How does a binder grip a surface crowded with negative charge? This site on a plasmid pRiA4b ORF-3 family protein, from the DPANN group, mixes acidic loops with aromatic side chains and helical patches. Burying a carboxylate costs it water, so a binder must supply polar partners while covering the nonpolar surface nearby.

The target sequence is: MAKILQLKITLKDIEPKIWRRFLVSDFWTFDKLHRIIQKVMGWENYHLFEFKFGDTRIIHPDEGYLEENELDSKKIQIGQYVNKEKQKFEYVYDFGDSWEHEIVVEKITEDKIEDADKYPKCIEGERACPPEDCGGTGGYERFLEVLKTGKDPLGENPEELKEWLGDWNPETFDLKEVSKKIRK

The starting nanobody is: QVQLVESGGGLVQAGGSLRLSCAASGFTVSSYSMYWYRQAPGKEREWVAAIQGYGGRTRYADSVKGRFTISRDNAKNTVYLQMNSLKPEDTAVYYCNVHIYRGGSGPTRYWGQGTQVTVSA

The two are predicted to dock like this:
């Protein structure tokens, strides 16, 4: 039997909230959890990340770069740190754009390990993820202002941004599309 | 069109200071997050510091926190890395990096050619 975690990930410092609800096995590593989060949020894994548990950081190490309080995400299973309902922990993606998230354990259930093709699974979410490399929360707000008004608060070229975004809608969440990505 | 040119590296004694510059062209440095990385011989490239584009928040690797400061001058379209209390383990080629949309389906990564920093004991 494996424990199945129902997690809610919420992107901080953006209103209305951008969030995803998804199911993972506690036997998996934090490296795998990172890759699943990338798929449910819609990012391309171009940047570094960390999970934070108090002073402990779980990261992807470069050779010789683990400090005393750092652990290798490829070696640590989720269940070693995440094992209680209502438990909260942090995830940061991209140390420049600094996408900070709160993850909450909503439910813990049990399932047969041989049913591995059921998981991971995204079951709900709201709003579109900020575009990769858009400049963090400030850059995201700039992009929203360009969409709303047609004017760039930095006085740059809003037409290039509009062309890139096309019909992109910041309020849209497509569960079917995310469900396809998460299984890859 | 997009170009990053690092400068300011050199030989310095342990405990000394250097300021690196990353002169950018083809984009505005305040529109995108800018990153410093470094690579010591025989090691993988490691992240050092970042400055957020719109908003200007900064973040540092634990190994340099308190010693290094990233900043920018928007008028000169240049990002800086002030390195104080340098240690021999800071010896590396330092690279400036940015990810930019230039049309198409996603961002493009740009790197400078790097500047050598050597810290002698």
């Amino acid at each position: 039997m494996a424990k199945i975690l129902q997690l809610k990930i919420t992107l901080k410092d953006i209103e209305p909230k951008i969030w995803r609800r998804f199911l993972v096995s506690d036997f998996w590593t934090f490296d795998k959890l990172h890759r699943i989060i990338q798929k449910v949020m819609g990012w391309e894994n171009y940047h570094l990340f960390e999970f934070k548990f108090g002073d402990t950081r779980i990261i992807h190490p470069d050779e010789g770069y683990l400090e005393e309080n750092e652990l290798d995400s490829k070696k640590i299973q989720i269940g070693q740190y995440v094992n209680k309902e209502k438990q909260k922990f942090e995830y940061v993606y991209d140390f420049g754009d600094s996408w900070e998230h709160e993850i909450v354990v909503e439910k813990i259930t049990e399932d047969k390990i041989e049913d591995a093709d059921k998981y991971p699974k995204c079951i709900e979410g709201e709003r579109a993820c900020p575009p990769e490399d858009c400049g963090g929360t400030g850059g995201y707000e700039r992009f929203l202002e360009v969409l709303k008004t047609g004017k760039d608060p930095l006085g740059e070229n809003p037409e290039e941004l509009k062309e890139w975004l096309g019909d992109w809608n910041p309020e849209t969440f497509d569960l079917k599309e995310v469900s396809k990505k998460i299984r890859k | 069109q997009v170009q990053l040119v690092e400068s300011g590296g050199g030989l310095v004694q342990a405990g000394g200071s250097l300021r690196l510059s990353c002169a950018a062209s083809g984009f505005t440095v305040s529109s995108y997050s800018m990153y410093w990385y470094r690579q010591a011989p025989g090691k993988e490239r490691e992240w050092v510091a970042a400055i957020q584009g719109y908003g200007g928040r900064t973040r540092y690797a634990d190994s340099v926190k308190g010693r290094f400061t990233i900043s920018r001058d928007n008028a000169k379209n240049t990002v800086y890395l002030q390195m104080n209390s340098l240690k021999p383990e800071d010896t590396a080629v330092y690279y400036c990096n940015v990810h930019i949309y230039r049309g198409g389906s996603g961002p493009t990564r740009y790197w400078g050619q790097g500047t050598q920093v050597t810290v002698s004991a």

Each chain is numbered sequentially, without an antibody numbering scheme. All structures and binding outcomes here are computed, not measured. Each round edits the binder and is compared with the parent sequence, the best design so far.

We begin with A50Y/G103S. A50 in CDR2 grazes the target's F95 and G96, while G103 in CDR3 has no stable contact. Predicted affinity is severely compromised, and no reliable pose emerges. Tyrosine may be too large for the space at 50, but either edit could be responsible.

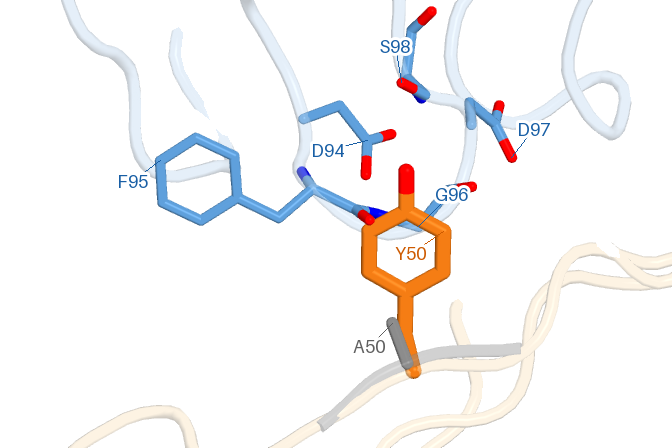
A50Y, overlaid on the parent's pose near target residues D94 to S98, with the old side chain gray, the new one orange and the target's residues blue. Each close-up shows one of several predicted models, with close polar atoms joined by dashes; the discussion ignores those that don't recur across predictions.

Y32H/S33K alters CDR1, where Y32 brushes the target's D133 and S33 lies against G96, hydrogen bonding to the side chain and backbone of D97. Much of the predicted affinity is lost, along with any trustworthy pose. Lysine might seem a natural partner for aspartate, but it probably cannot fit where serine does. The histidine's share is unknown.

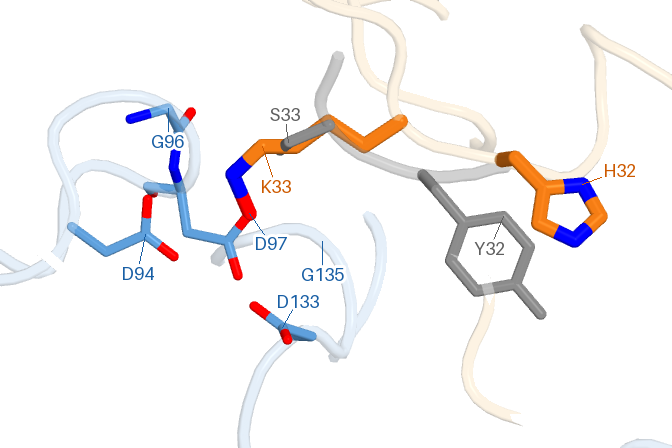
Y32H/S33K near the target's D94, G96, D97 and D133.

S31R/S33Q replaces that same serine and also S31, which hydrogen bonds to the target's E156. The computed effect on binding is strongly unfavorable, and the binder cannot be placed with confidence. Both longer side chains at 33 accompany a large loss, suggesting a tight fit, although neither is tested alone.

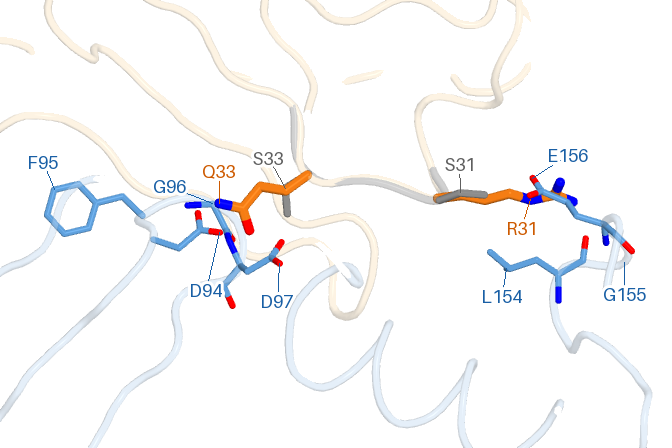
S31R/S33Q, overlaid on the parent's pose near the target's G96, D97 and E156.

Next comes Y35I/R57Y. Y35 in CDR1 rests on the target's H47 and G96 and hydrogen bonds to D94; the binder's R57 in CDR2 only skims the target's D13. Our model estimates that the pair diminishes binding. I35 keeps only the G96 contact, while Y57 meets the target's G138 and hydrogen bonds to E141. The binder's framework gains contacts, but its R59 loses a salt bridge to the target's E50. The missing tyrosine hydroxyl at 35 is one plausible cause.

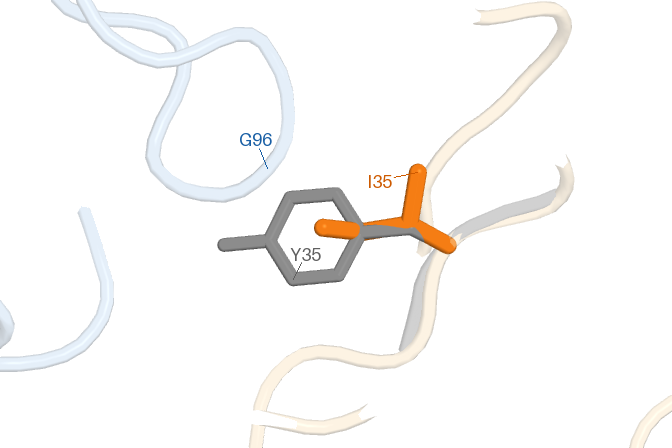
Y35I beside the target's G96, with the old binder overlaid on the new pose.

Y35R changes that tyrosine alone, offering a positive charge to its partner, the target's D94. Predicted affinity falls sharply, and no dependable pose remains. Charge complementarity apparently cannot replace a rigid ring that holds a hydroxyl in position.

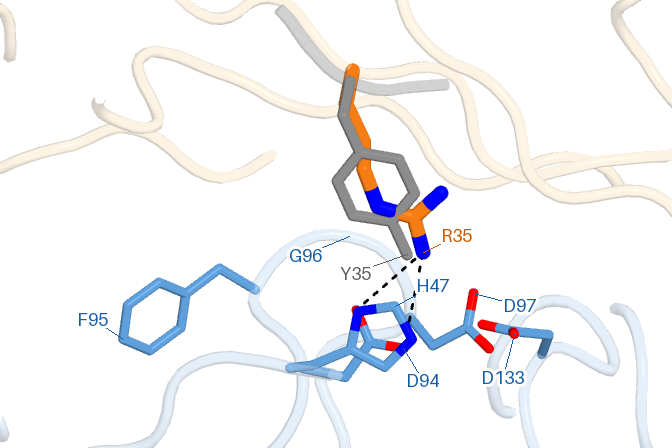
Y35R near the target's H47, D94 and G96.

Y35N/Y54V exchanges both Y35, over the target's H47, D94 and G96, and Y54 in CDR2, which covers the target's G138, G139 and L154. The result is a large predicted loss of affinity, with no credible pose. Glycines leave a helix surface open to a flat ring, and both replacements probably fall short of their partners, though their effects cannot be separated.

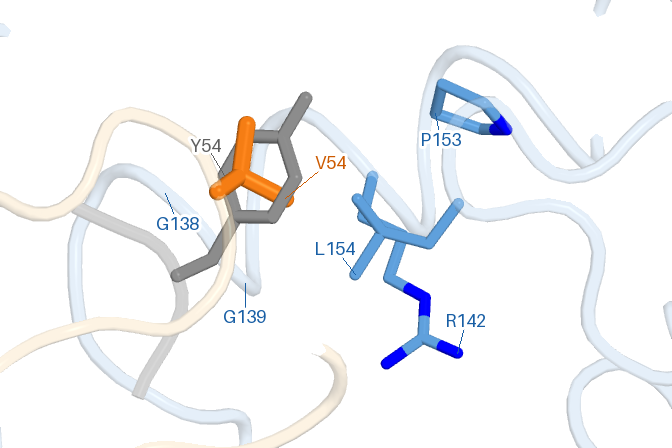
Y54V near the target's G138, G139, R142 and L154.

Y35D puts a carboxylate in place of the ring that hydrogen bonds to the target's D94. Its predicted effect is very unfavorable, and the pose is again uncertain. Repulsion may contribute, but since arginine also fares badly, losing tyrosine's shape and hydrogen bond is the more general explanation.

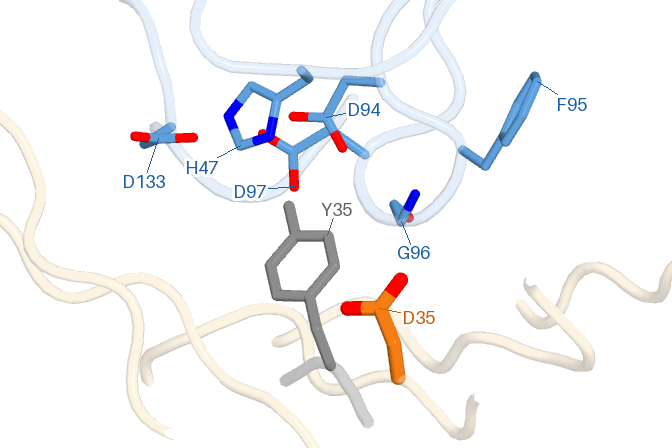
Y35D near the target's H47, D94 and G96.

G103F adds a ring at a CDR3 position with no lasting target contact. The model estimates greatly diminished binding and finds no convincing pose. The contacts do not explain this. Glycine may permit a loop shape that other residues resist, which would also fit the variant containing G103S.

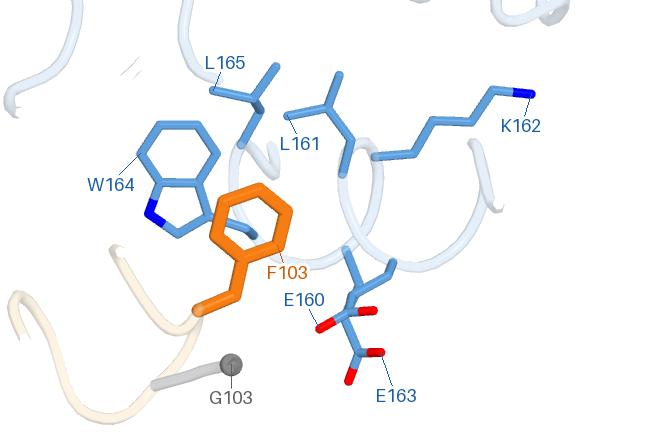
G103F, overlaid on the parent's pose near target residues E160 to L165.

R59W replaces a CDR2 arginine that forms a salt bridge with the target's E50 and leans on F95, though it also sits near the positive K52. Predicted affinity is badly compromised, leaving no reliable pose. Tryptophan offers nonpolar surface, but this spot likely needs arginine's charge and flexible reach.

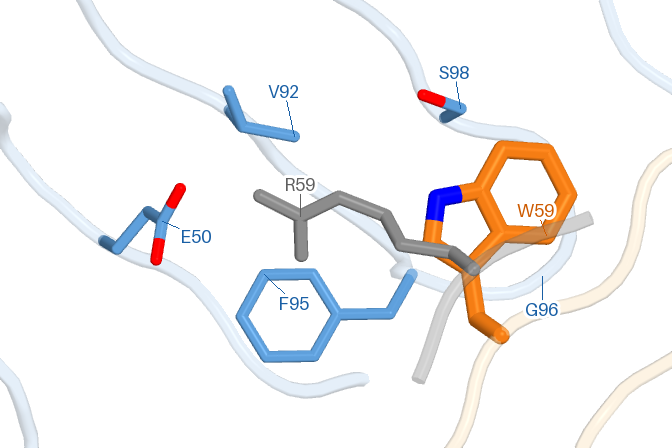
R59W near the target's E50, V92 and F95.

Q52Y changes the CDR2 glutamine that hydrogen bonds to the backbone of the target's D97. Affinity is predicted to drop steeply, and the model cannot settle on a pose. A backbone partner demands precise geometry, which the bulkier, stiffer tyrosine probably cannot meet.

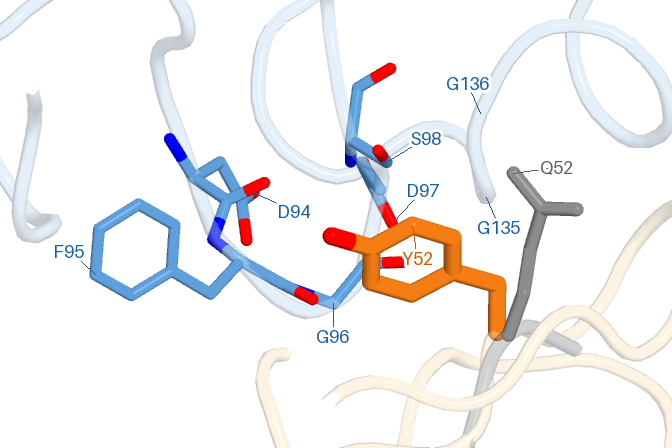
Q52Y, overlaid on the parent's pose near the target's G96, D97 and S98.

H99W enlarges a CDR3 residue that touches the target's H47 and D133 and hydrogen bonds to the latter. The computed effect on binding is favorable. W99 gives up that hydrogen bond but packs against the target's Y46 and H47, and the broader aromatic contact likely outweighs the loss. Elsewhere, the binder's R57 gains a salt bridge to the target's D13. H99W joins the parent sequence.

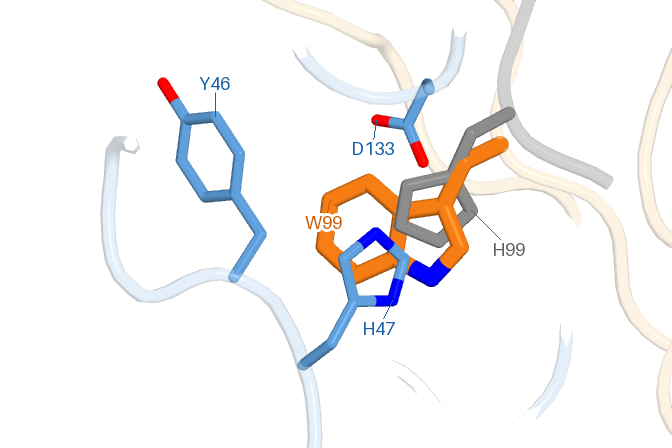
H99W beside the target's Y46, H47 and D133.

In Y35G/P107R, the outgoing tyrosine contacts the target's D94 and G96, and the CDR3 proline rests on the target's Y46. The model estimates much weaker binding than for the new parent, with no dependable pose. Glycine removes the side chain at 35, in line with the earlier losses there. Removing proline may also loosen CDR3, but that edit is not isolated.

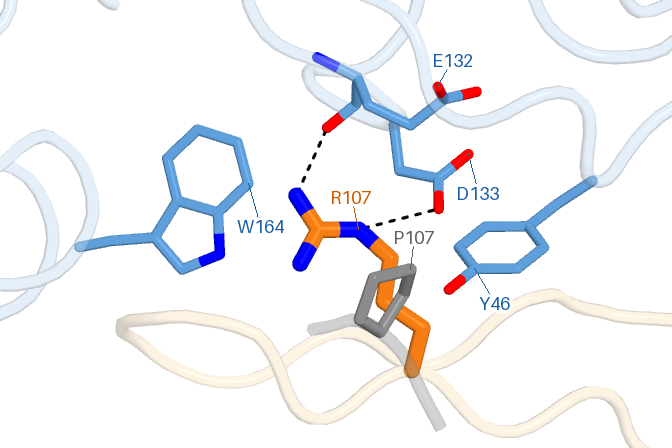
P107R near the target's Y46, E132, D133 and W164.

S31T/R57K makes conservative swaps at the binder's S31, hydrogen bonded to the target's E156, and R57, now paired with the target's D13. Predicted affinity improves. T31 lightly touches the target's G135, R142, L154 and E156, and K57 grazes D13, S98 and E100. Meanwhile the binder's Q52 settles against the target's D97, and R59 gains a hydrogen bond to the target's S98. A subtle reseating may be the benefit, but these contacts single out neither edit. Both are carried forward.

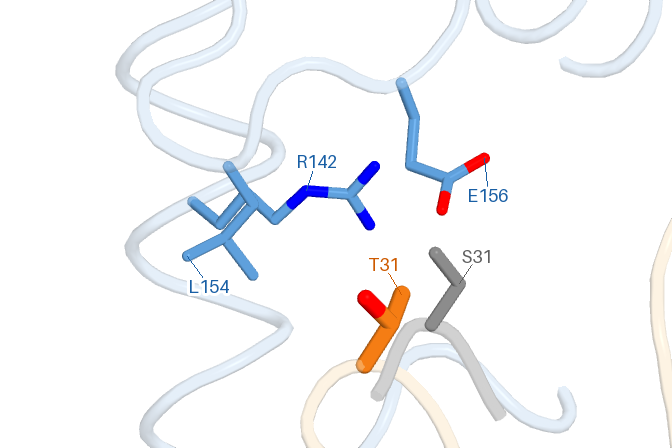
S31T beside the target's R142, L154 and E156.

G55Y adds a ring to a CDR2 glycine that has no consistent contact. As a result, the binder gains predicted affinity. Y55 lies on the target's T137, G138 and E141 and hydrogen bonds to E141, while the neighboring binder Y54 picks up the target's G135. Tyrosine likely suits this helix because it covers open surface while offering the carboxylate a partner. The edit is kept.

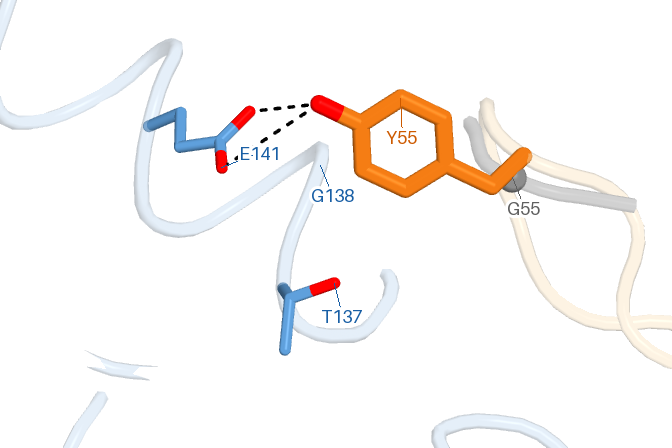
G55Y beside the target's T137, G138 and E141.

Y101F/G104S alters CDR3, where Y101 packs against the target's W164 and G104 has no regular partner. The predicted effect on binding is favorable. F101 nestles among the target's P131, F143, L161, W164 and L165, whereas S104 only brushes W164. The binder's T31 gains packing on the target's L154, and Y54 loses its G135 contact. Shedding the hydroxyl plausibly lets the ring enter a nonpolar pocket, although the serine may contribute. Both edits stay.

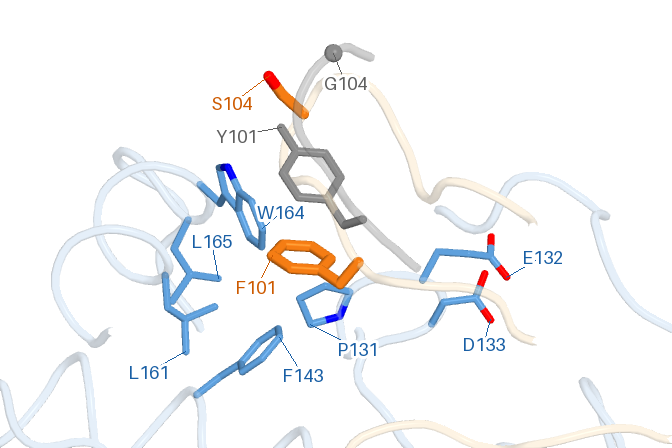
Y101F/G104S near the target's P131, F143, L161, W164 and L165.

The best design overall carries S31T/G55Y/R57K/H99W/Y101F/G104S. It has a confidently modelled interface and is predicted to bind far better than the start.

Its sequence is: QVQLVESGGGLVQAGGSLRLSCAASGFTVSTYSMYWYRQAPGKEREWVAAIQGYYGKTRYADSVKGRFTISRDNAKNTVYLQMNSLKPEDTAVYYCNVWIFRGSSGPTRYWGQGTQVTVSA

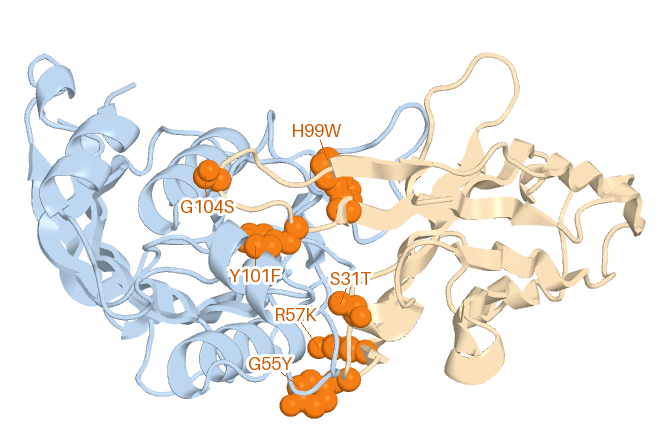
The whole final complex, with the target pale blue, the binder pale orange and the side chains that differ from the start as orange spheres.

The predictions favor a precise polar fit around the target's D94 to S98 loop. Keep the binder's Y35 for the target's D94 and G96, and a small serine at 33 and glutamine at 52 for D97. Arginine at 59 supplies positive charge for the target's E50 and E100, joined at E100 by the binder's K57. The binder's framework W47 covers the target's L48 and F95, and hydroxyls from binder T28 and T31 meet the target's E156.

Around that center, the predictions favor aromatic rings matched to their surroundings: tryptophan at binder position 99 against the target's Y46 and H47, tyrosines at 54 and 55 along the helix from T137 to R142, and phenylalanine at 101 in the nonpolar pocket beside W164. They argue against replacing the binder's Y35 or R59, putting a large ring at 52 or 103 and, less certainly, enlarging 33 or 50. Above all, avoid adding positive charge merely because an acid is close, since the side chain must also fit.